Side-chain swaps in a minibinder against a SufBD core domain protein

The site on this SUF system FeS cluster assembly SufBD core domain-containing protein, from Candidatus Saccharibacteria, poses a mixed chemical problem. Its strands and loops set nonpolar side chains beside charged and polar groups, so a binder must cover the former while leaving the latter access to water or another partner.

Target sequence: MRQYILGDIKQKYLLRTNRQRTVKLHFVHREPHTGSNISICIVAGKQAKVKLQATTTIRSSAVDSHAWLEIIVITSDRATVQAAPNLEIDNNQCQAGHALTTKHIGKNELFYLMSRGLTKDQAWQLIVSEVTARYHNGVRL

Starting binder, a helical design of 84 residues: SLQEKALKELEELLAEAGVDVPAGGGEVDEEIPMEEVDEILRKAEEELGEDIADLGYTLYNQARDKKMRRKVNYIIRKIKKFLQ

A model of the two together, with the target as the first chain:
Amino acid sequence: MRQYILGDIKQKYLLRTNRQRTVKLHFVHREPHTGSNISICIVAGKQAKVKLQATTTIRSSAVDSHAWLEIIVITSDRATVQAAPNLEIDNNQCQAGHALTTKHIGKNELFYLMSRGLTKDQAWQLIVSEVTARYHNGVRL
Amino acid sequence: SLQEKALKELEELLAEAGVDVPAGGGEVDEEIPMEEVDEILRKAEEELGEDIADLGYTLYNQARDKKMRRKVNYIIRKIKKFLQ
């Protein structure tokens, strides 16, 4: 999926899966004075294997543009996620950044919540709901 | 606006490809799920061209005005019908 940045936009993406998934996202600044703030959340459980390729391109024509590409990855059980935020910057009159945050929810964190009176499922739901709450209006992948 | 320019660009490319999207065409309230849009636009990329697919994804994900979103839904349905 490739799209052009049409002004100053903020987009949120959520992928929640227990299966094998491959997702490619490409955001292109072709107009000057455009902005993108892209946040992608992956929640992968069980034996999921996820590959995410996310790229933001700032073309030479897109002077005075700004871009932020953030990926947040939450894994549990045996799930694995390959995710790389890529920036392709074709001019020097722009601002761009990216971040990747990964967290594996293991037994120790679940045991802590369960020791506070939660079941395993309640503890898992609490962790997931906290992270995914800000993505409720986002695009489901 | 850049959104209006993108919509005009998409309409011009569709006309060039033989997809009839009349000026002042329809508007559709019902949102198309992203999974279905992805299926339609992947086929559109192969049969109508990369630019049509890119503009389709662009407008589907970035049109915030309710009237613009309705126009985009209509256009995606016309593409689907043209491709079968």

All structures and binding outcomes here are computational predictions, not measurements. Each candidate is made from the parent, the best design so far, and its swaps are carried forward only where stated. Target residues are labelled as such; all others are the binder's.

The first candidate carries L55Q in helix 3, where leucine rests against target Y4. Against the parent, it likely loses on binding. Glutamine still touches the tyrosine, but its polar amide is probably a poorer partner for the ring.

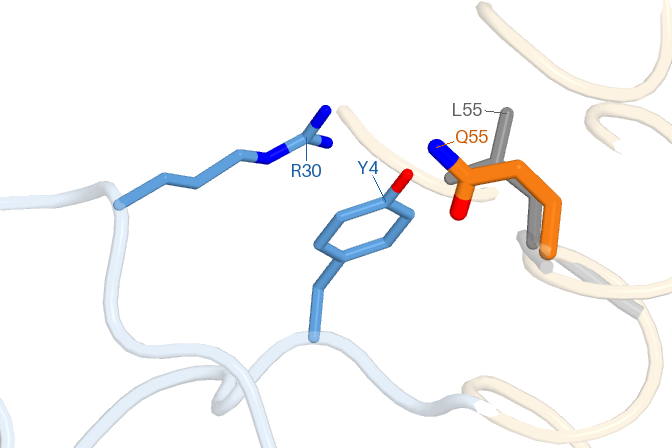
L55Q beside target Y4 and R30, with the old side chain gray, the new one orange and target residues blue. Dashes in these pictures mark polar contacts in a single prediction; some don't hold up in repeat predictions, and the text doesn't count them.

D54K reverses the charge of a helix 3 aspartate that forms a salt bridge with target R2 and a hydrogen bond with target Y4. Predicted binding is diminished. The binder adopts a different pose, with lysine pairing with target E31 but lying near target R30. A positive charge may be hard to accommodate among these arginines.

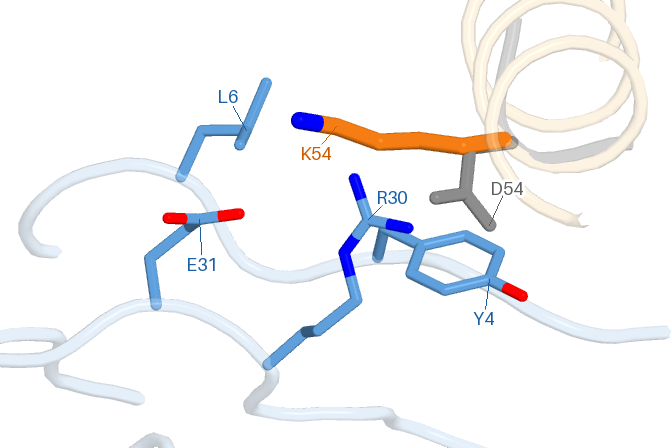
D54K with target Y4, L6, R30 and E31, the old binder laid onto the new pose.

L2I alters a helix 1 leucine that contacts target L6 and E31. In this binder, the swap reduces predicted binding. Isoleucine keeps both partners and also reaches target G7, so the contacts do not explain the loss.

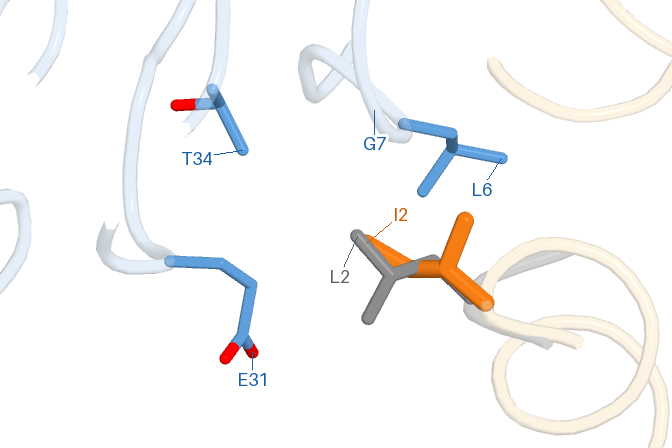
L2I with target L6, G7, E31 and T34.

E50D+Q62N shortens two helix 3 side chains. E50 only grazes target R2, whereas Q62 hydrogen-bonds to target Q3 and the backbone of target Y4 and L6, and lies against target L6 and I9. The candidate likely loses heavily on binding. It cannot be placed reliably on the target, and this comparison alone cannot separate the swaps.

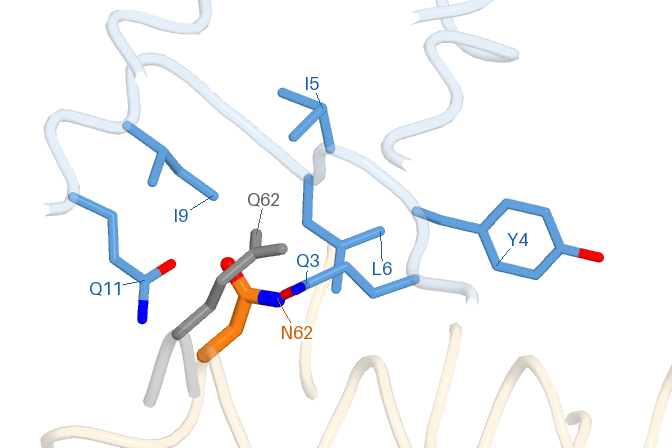
Q62N with target Q3, Y4, L6 and I9.

T58S removes a methyl group from a helix 3 threonine that contacts target Q3, Y4 and L6 and hydrogen-bonds to the target Y4 backbone. Predicted binding is greatly enhanced, and this candidate becomes the parent. Serine keeps the backbone bond, while D51 gains a hydrogen bond to target Y4 and L59 meets target L6. The smaller residue probably lets the helix settle more favorably against the strand.

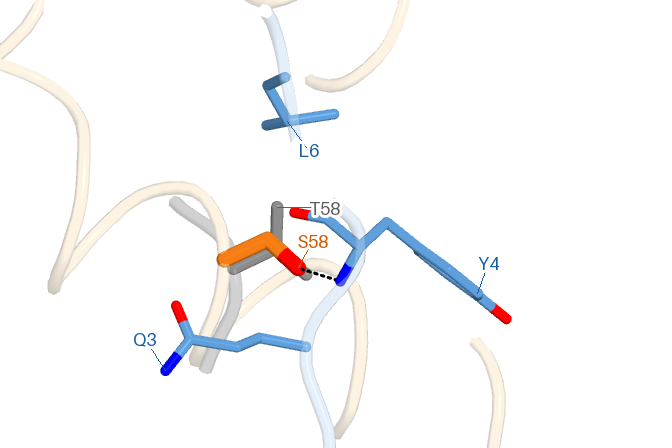
T58S with target Q3, Y4 and L6.

Q62N, now alone, shortens the glutamine that bonds to target Q3 and the backbone of target Y4 and L6. It sharply reduces predicted binding, and no dependable pose emerges. Asparagine offers the same amide on a chain one carbon shorter, suggesting that reach is essential here.

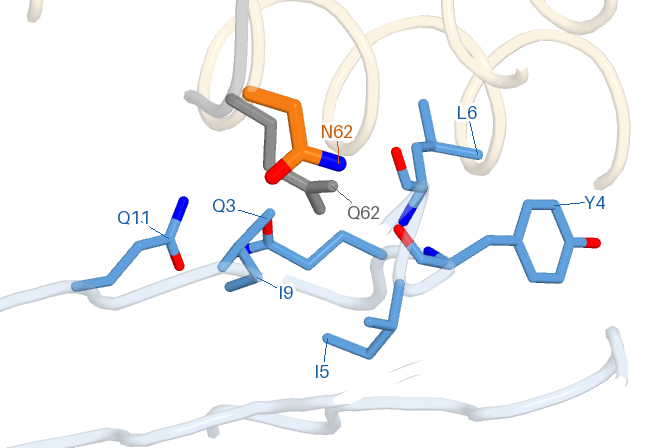
Q62N with target Q3, Y4, L6 and I9, the variant laid onto the parent's pose.

D54A removes the carboxylate that pairs with target R2 and bonds to target Y4. Against the parent, it likely wins on binding, and it is carried forward. Alanine still touches both residues; E50 now lies against target R2, and N61 contacts target Q3 as S58 leaves it. Confining a carboxylate here may have cost more than its polar bonds returned.

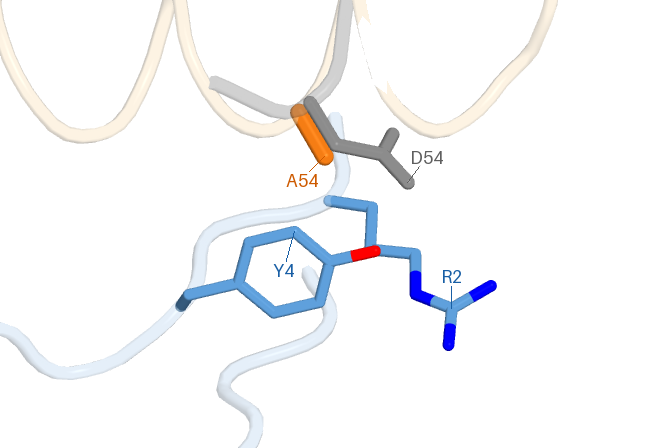
D54A with target R2 and Y4.

E46K reverses a helix 2 charge that has no lasting contact with the target. Predicted binding is essentially unaffected. Lysine finds no stable partner either, consistent with a position outside the interface.

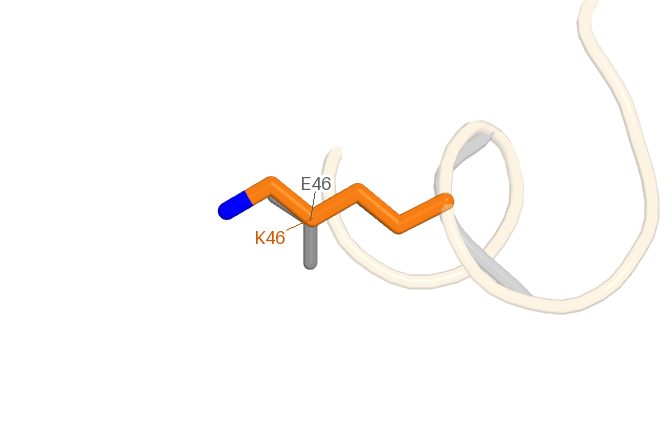
E46K, with no target residue close enough to be drawn.

A54E puts an acid where alanine touches target R2 and Y4. In this binder, it greatly reduces predicted binding. Glutamate forms a salt bridge with target R2 and a hydrogen bond with target Y4, but E50 loses its packing and salt bridge with that arginine. The two acids probably compete for one partner, which alanine leaves free.

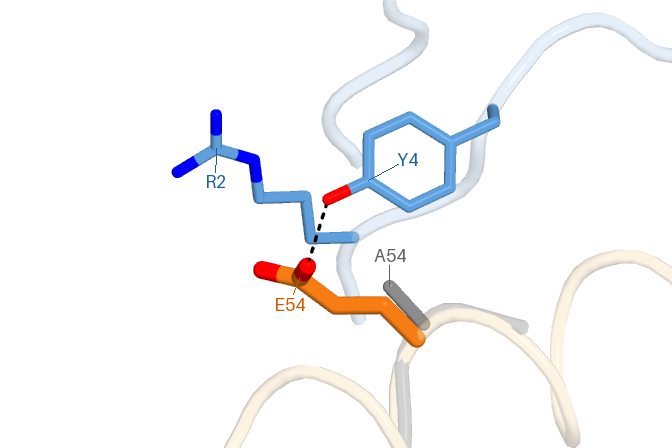
A54E with target R2 and Y4.

M34S shrinks a helix 2 methionine that lies against target M1 and V139. It likely ties with the parent on binding. Serine makes no persistent contact, which suggests that methionine's packing contributes little.

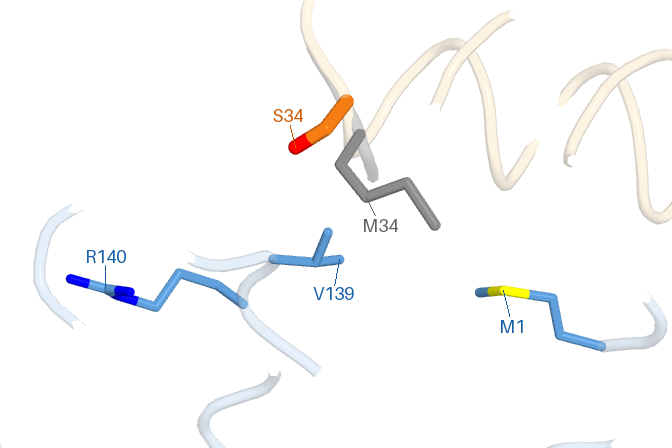
M34S with target M1, V139 and R140.

Q62T substitutes a short, branched residue for the glutamine bonded to target Q3 and the neighboring backbone. Predicted binding is severely diminished. Threonine only brushes target L6 and I9, and N61 loses its backbone hydrogen bond to target Q11. S58 now touches target Y4 and N61 bonds to target Q3, but these gains apparently cannot replace the glutamine's network.

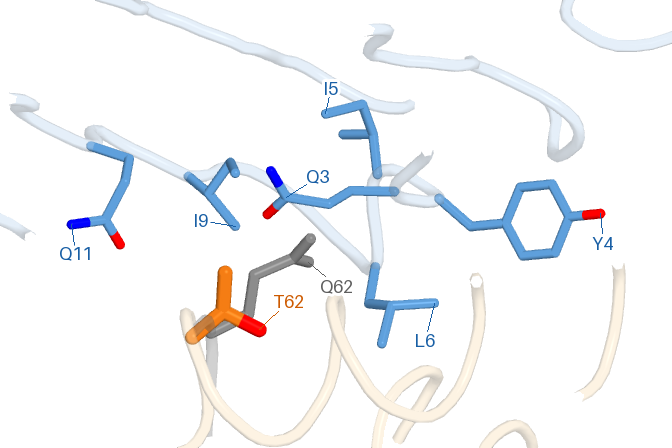
Q62T with target Q3, Y4, L6, I9 and Q11.

L2Q+S58N changes the leucine touching target L6 and E31 and the serine bonded to the target Y4 backbone. The pair sharply reduces predicted binding. Asparagine keeps that bond, but the pose shifts: helix 1 loses contacts with target L6 and R30, while helix 2 makes new ones with target M1 and R2. Either swap could drive the movement.

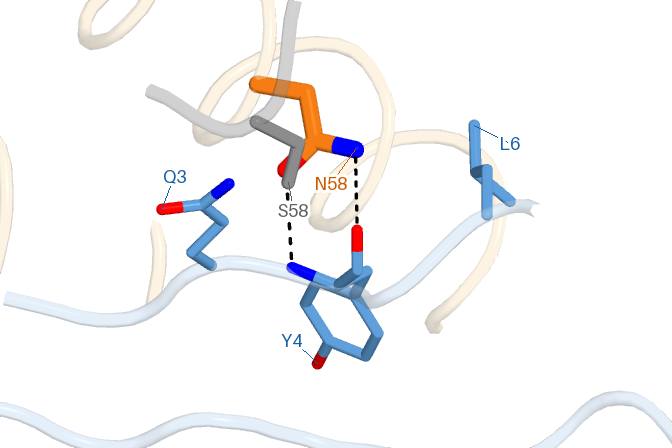
S58N with target Q3, Y4 and L6.

A54G+L55V trims the alanine touching target R2 and Y4 and the leucine touching target Y4. Against the parent, it likely loses on binding. Valine retains the tyrosine, glycine only skims the strand, and M34 loses target V139. Thinner packing or glycine's low helix propensity could be responsible, though neither swap is isolated.

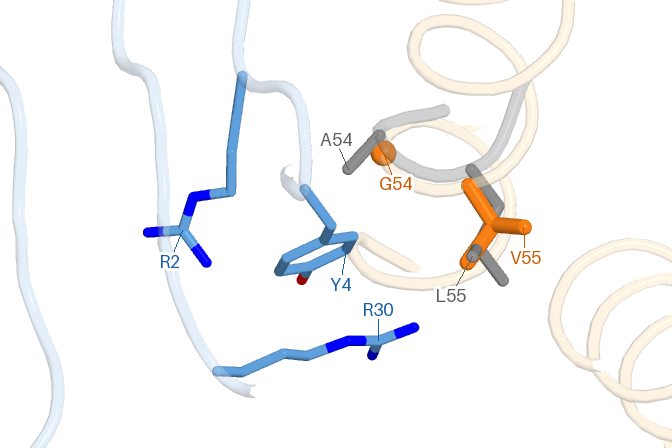
A54G+L55V with target R2, Y4 and R30.

L59M replaces a helix 3 leucine that rests on target L6. Predicted binding is about the same. Methionine makes only glancing contact, so close packing at this position appears not to be critical.

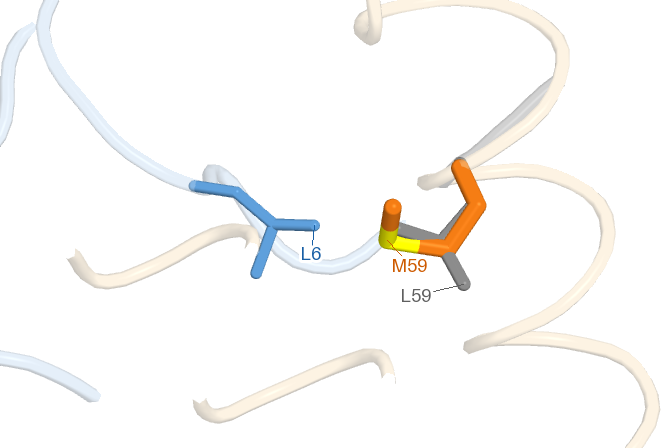
L59M with target L6.

S58W+Q62F puts aromatic rings in place of two side chains that hydrogen-bond to the target backbone and touch target L6. The pair greatly reduces predicted binding, and no reliable pose is found. Crowding and lost hydrogen bonds are plausible causes, but each swap's share is unknown.

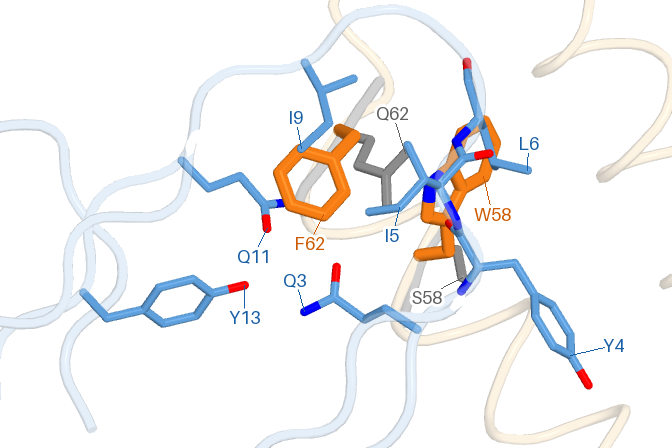
S58W+Q62F with target Q3, Y4, L6, I9 and Y13, the variant laid onto the parent's pose.

S58Y enlarges the serine that bonds to the target Y4 backbone and touches target L6. It likely loses to the parent on binding by a wide margin. Tyrosine contacts target L6 and I9 but lacks the backbone bond, and in the shifted pose binder Q3 and A6 leave target L6. The ring seems too large for the parent's arrangement.

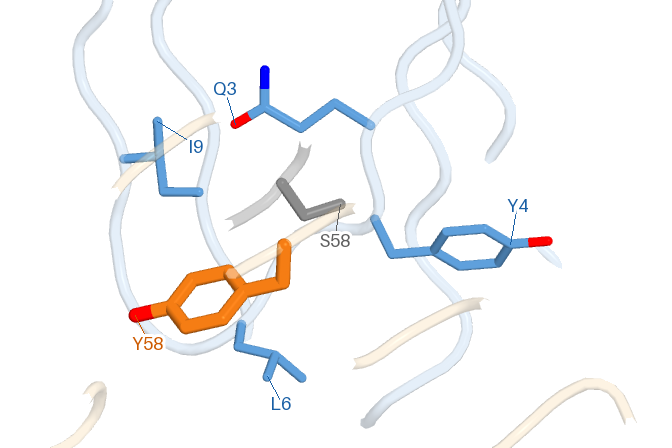
S58Y with target Q3, Y4, L6 and I9.

E9W+D51M replaces a helix 1 glutamate paired with target R30 and a helix 3 aspartate hydrogen-bonded to target Y4. Predicted binding is greatly diminished. Tryptophan lies against target R30, methionine scarcely reaches target Y4 and R30, and N61 trades its bond to target Q11 for one to target Q3. At least one acid probably matters, although added bulk could also contribute.

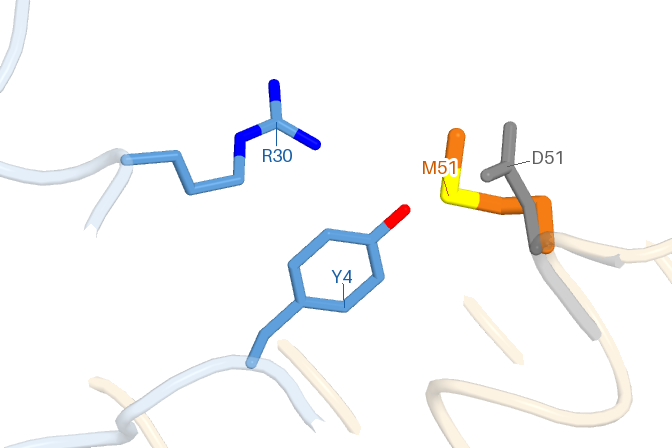
D51M with target Y4 and R30.

M34F+N61L changes the methionine on target M1 and V139 and a helix 3 asparagine that touches target Q3 and makes a backbone hydrogen bond with target Q11. The pair boosts predicted binding, and both swaps are carried forward. Phenylalanine keeps methionine's partners, while leucine gives up the hydrogen bond and contacts target M1 and Q3. Better nonpolar coverage around target M1 may explain the gain, which cannot be assigned to either swap alone.

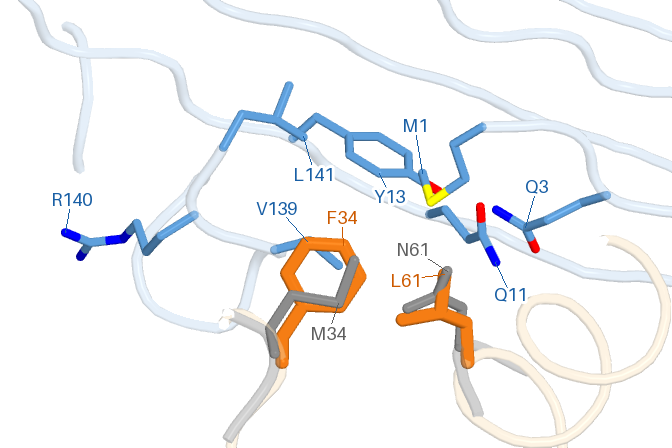
M34F+N61L with target M1, Q3, Q11 and V139.

S58N, now alone, replaces the serine that bonds to the target Y4 backbone and touches target L6. Against the parent, it likely loses heavily on binding. Asparagine preserves both interactions, and D51 and A54 add contacts with the strand, but L2 loses target L6 and E31, and binder Q3 loses target L6. The larger side chain probably disturbs the seating of helix 1.

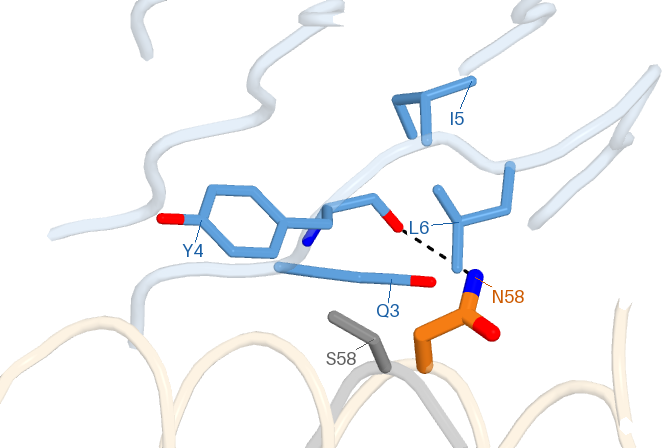
S58N with target Q3, Y4, I5 and L6.

The best design overall carries M34F+D54A+T58S+N61L. It is predicted to bind far better than the starting binder, and its interface is modelled with confidence.

Final sequence: SLQEKALKELEELLAEAGVDVPAGGGEVDEEIPFEEVDEILRKAEEELGEDIAALGYSLYLQARDKKMRRKVNYIIRKIKKFLQ

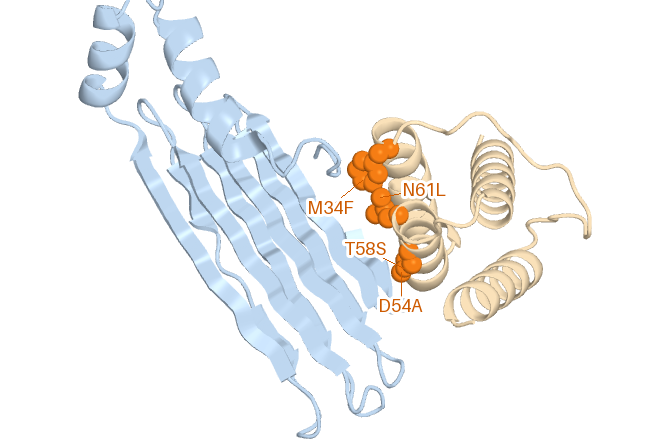
The final complex, with the target pale blue, the binder pale orange and the side chains changed by M34F+D54A+T58S+N61L as orange spheres.

The predictions favor a binder whose helix 3 hydrogen-bonds to the backbone of target Y4 and L6 through side chains of closely matched size. Position 58 does best with serine, as every larger residue tried fares far worse, and position 62 appears to need both the amide and the reach of glutamine. Position 54 favors alanine over either charge, leaving target R2 to E50; an acid there is unfavorable even when it forms a salt bridge.

Around this core, the predictions favor leucine at position 55 against target Y4, leucine at position 2 against target L6, and the nonpolar pair F34 and L61 near target M1. E9 and D51, tested only together, are best retained as partners for target R30 and Y4, while positions 46 and 59 tolerate the swaps tried. The main things to avoid are bulk at position 58, shortening at position 62, charge at position 54, and changes that draw helix 1 away from target L6.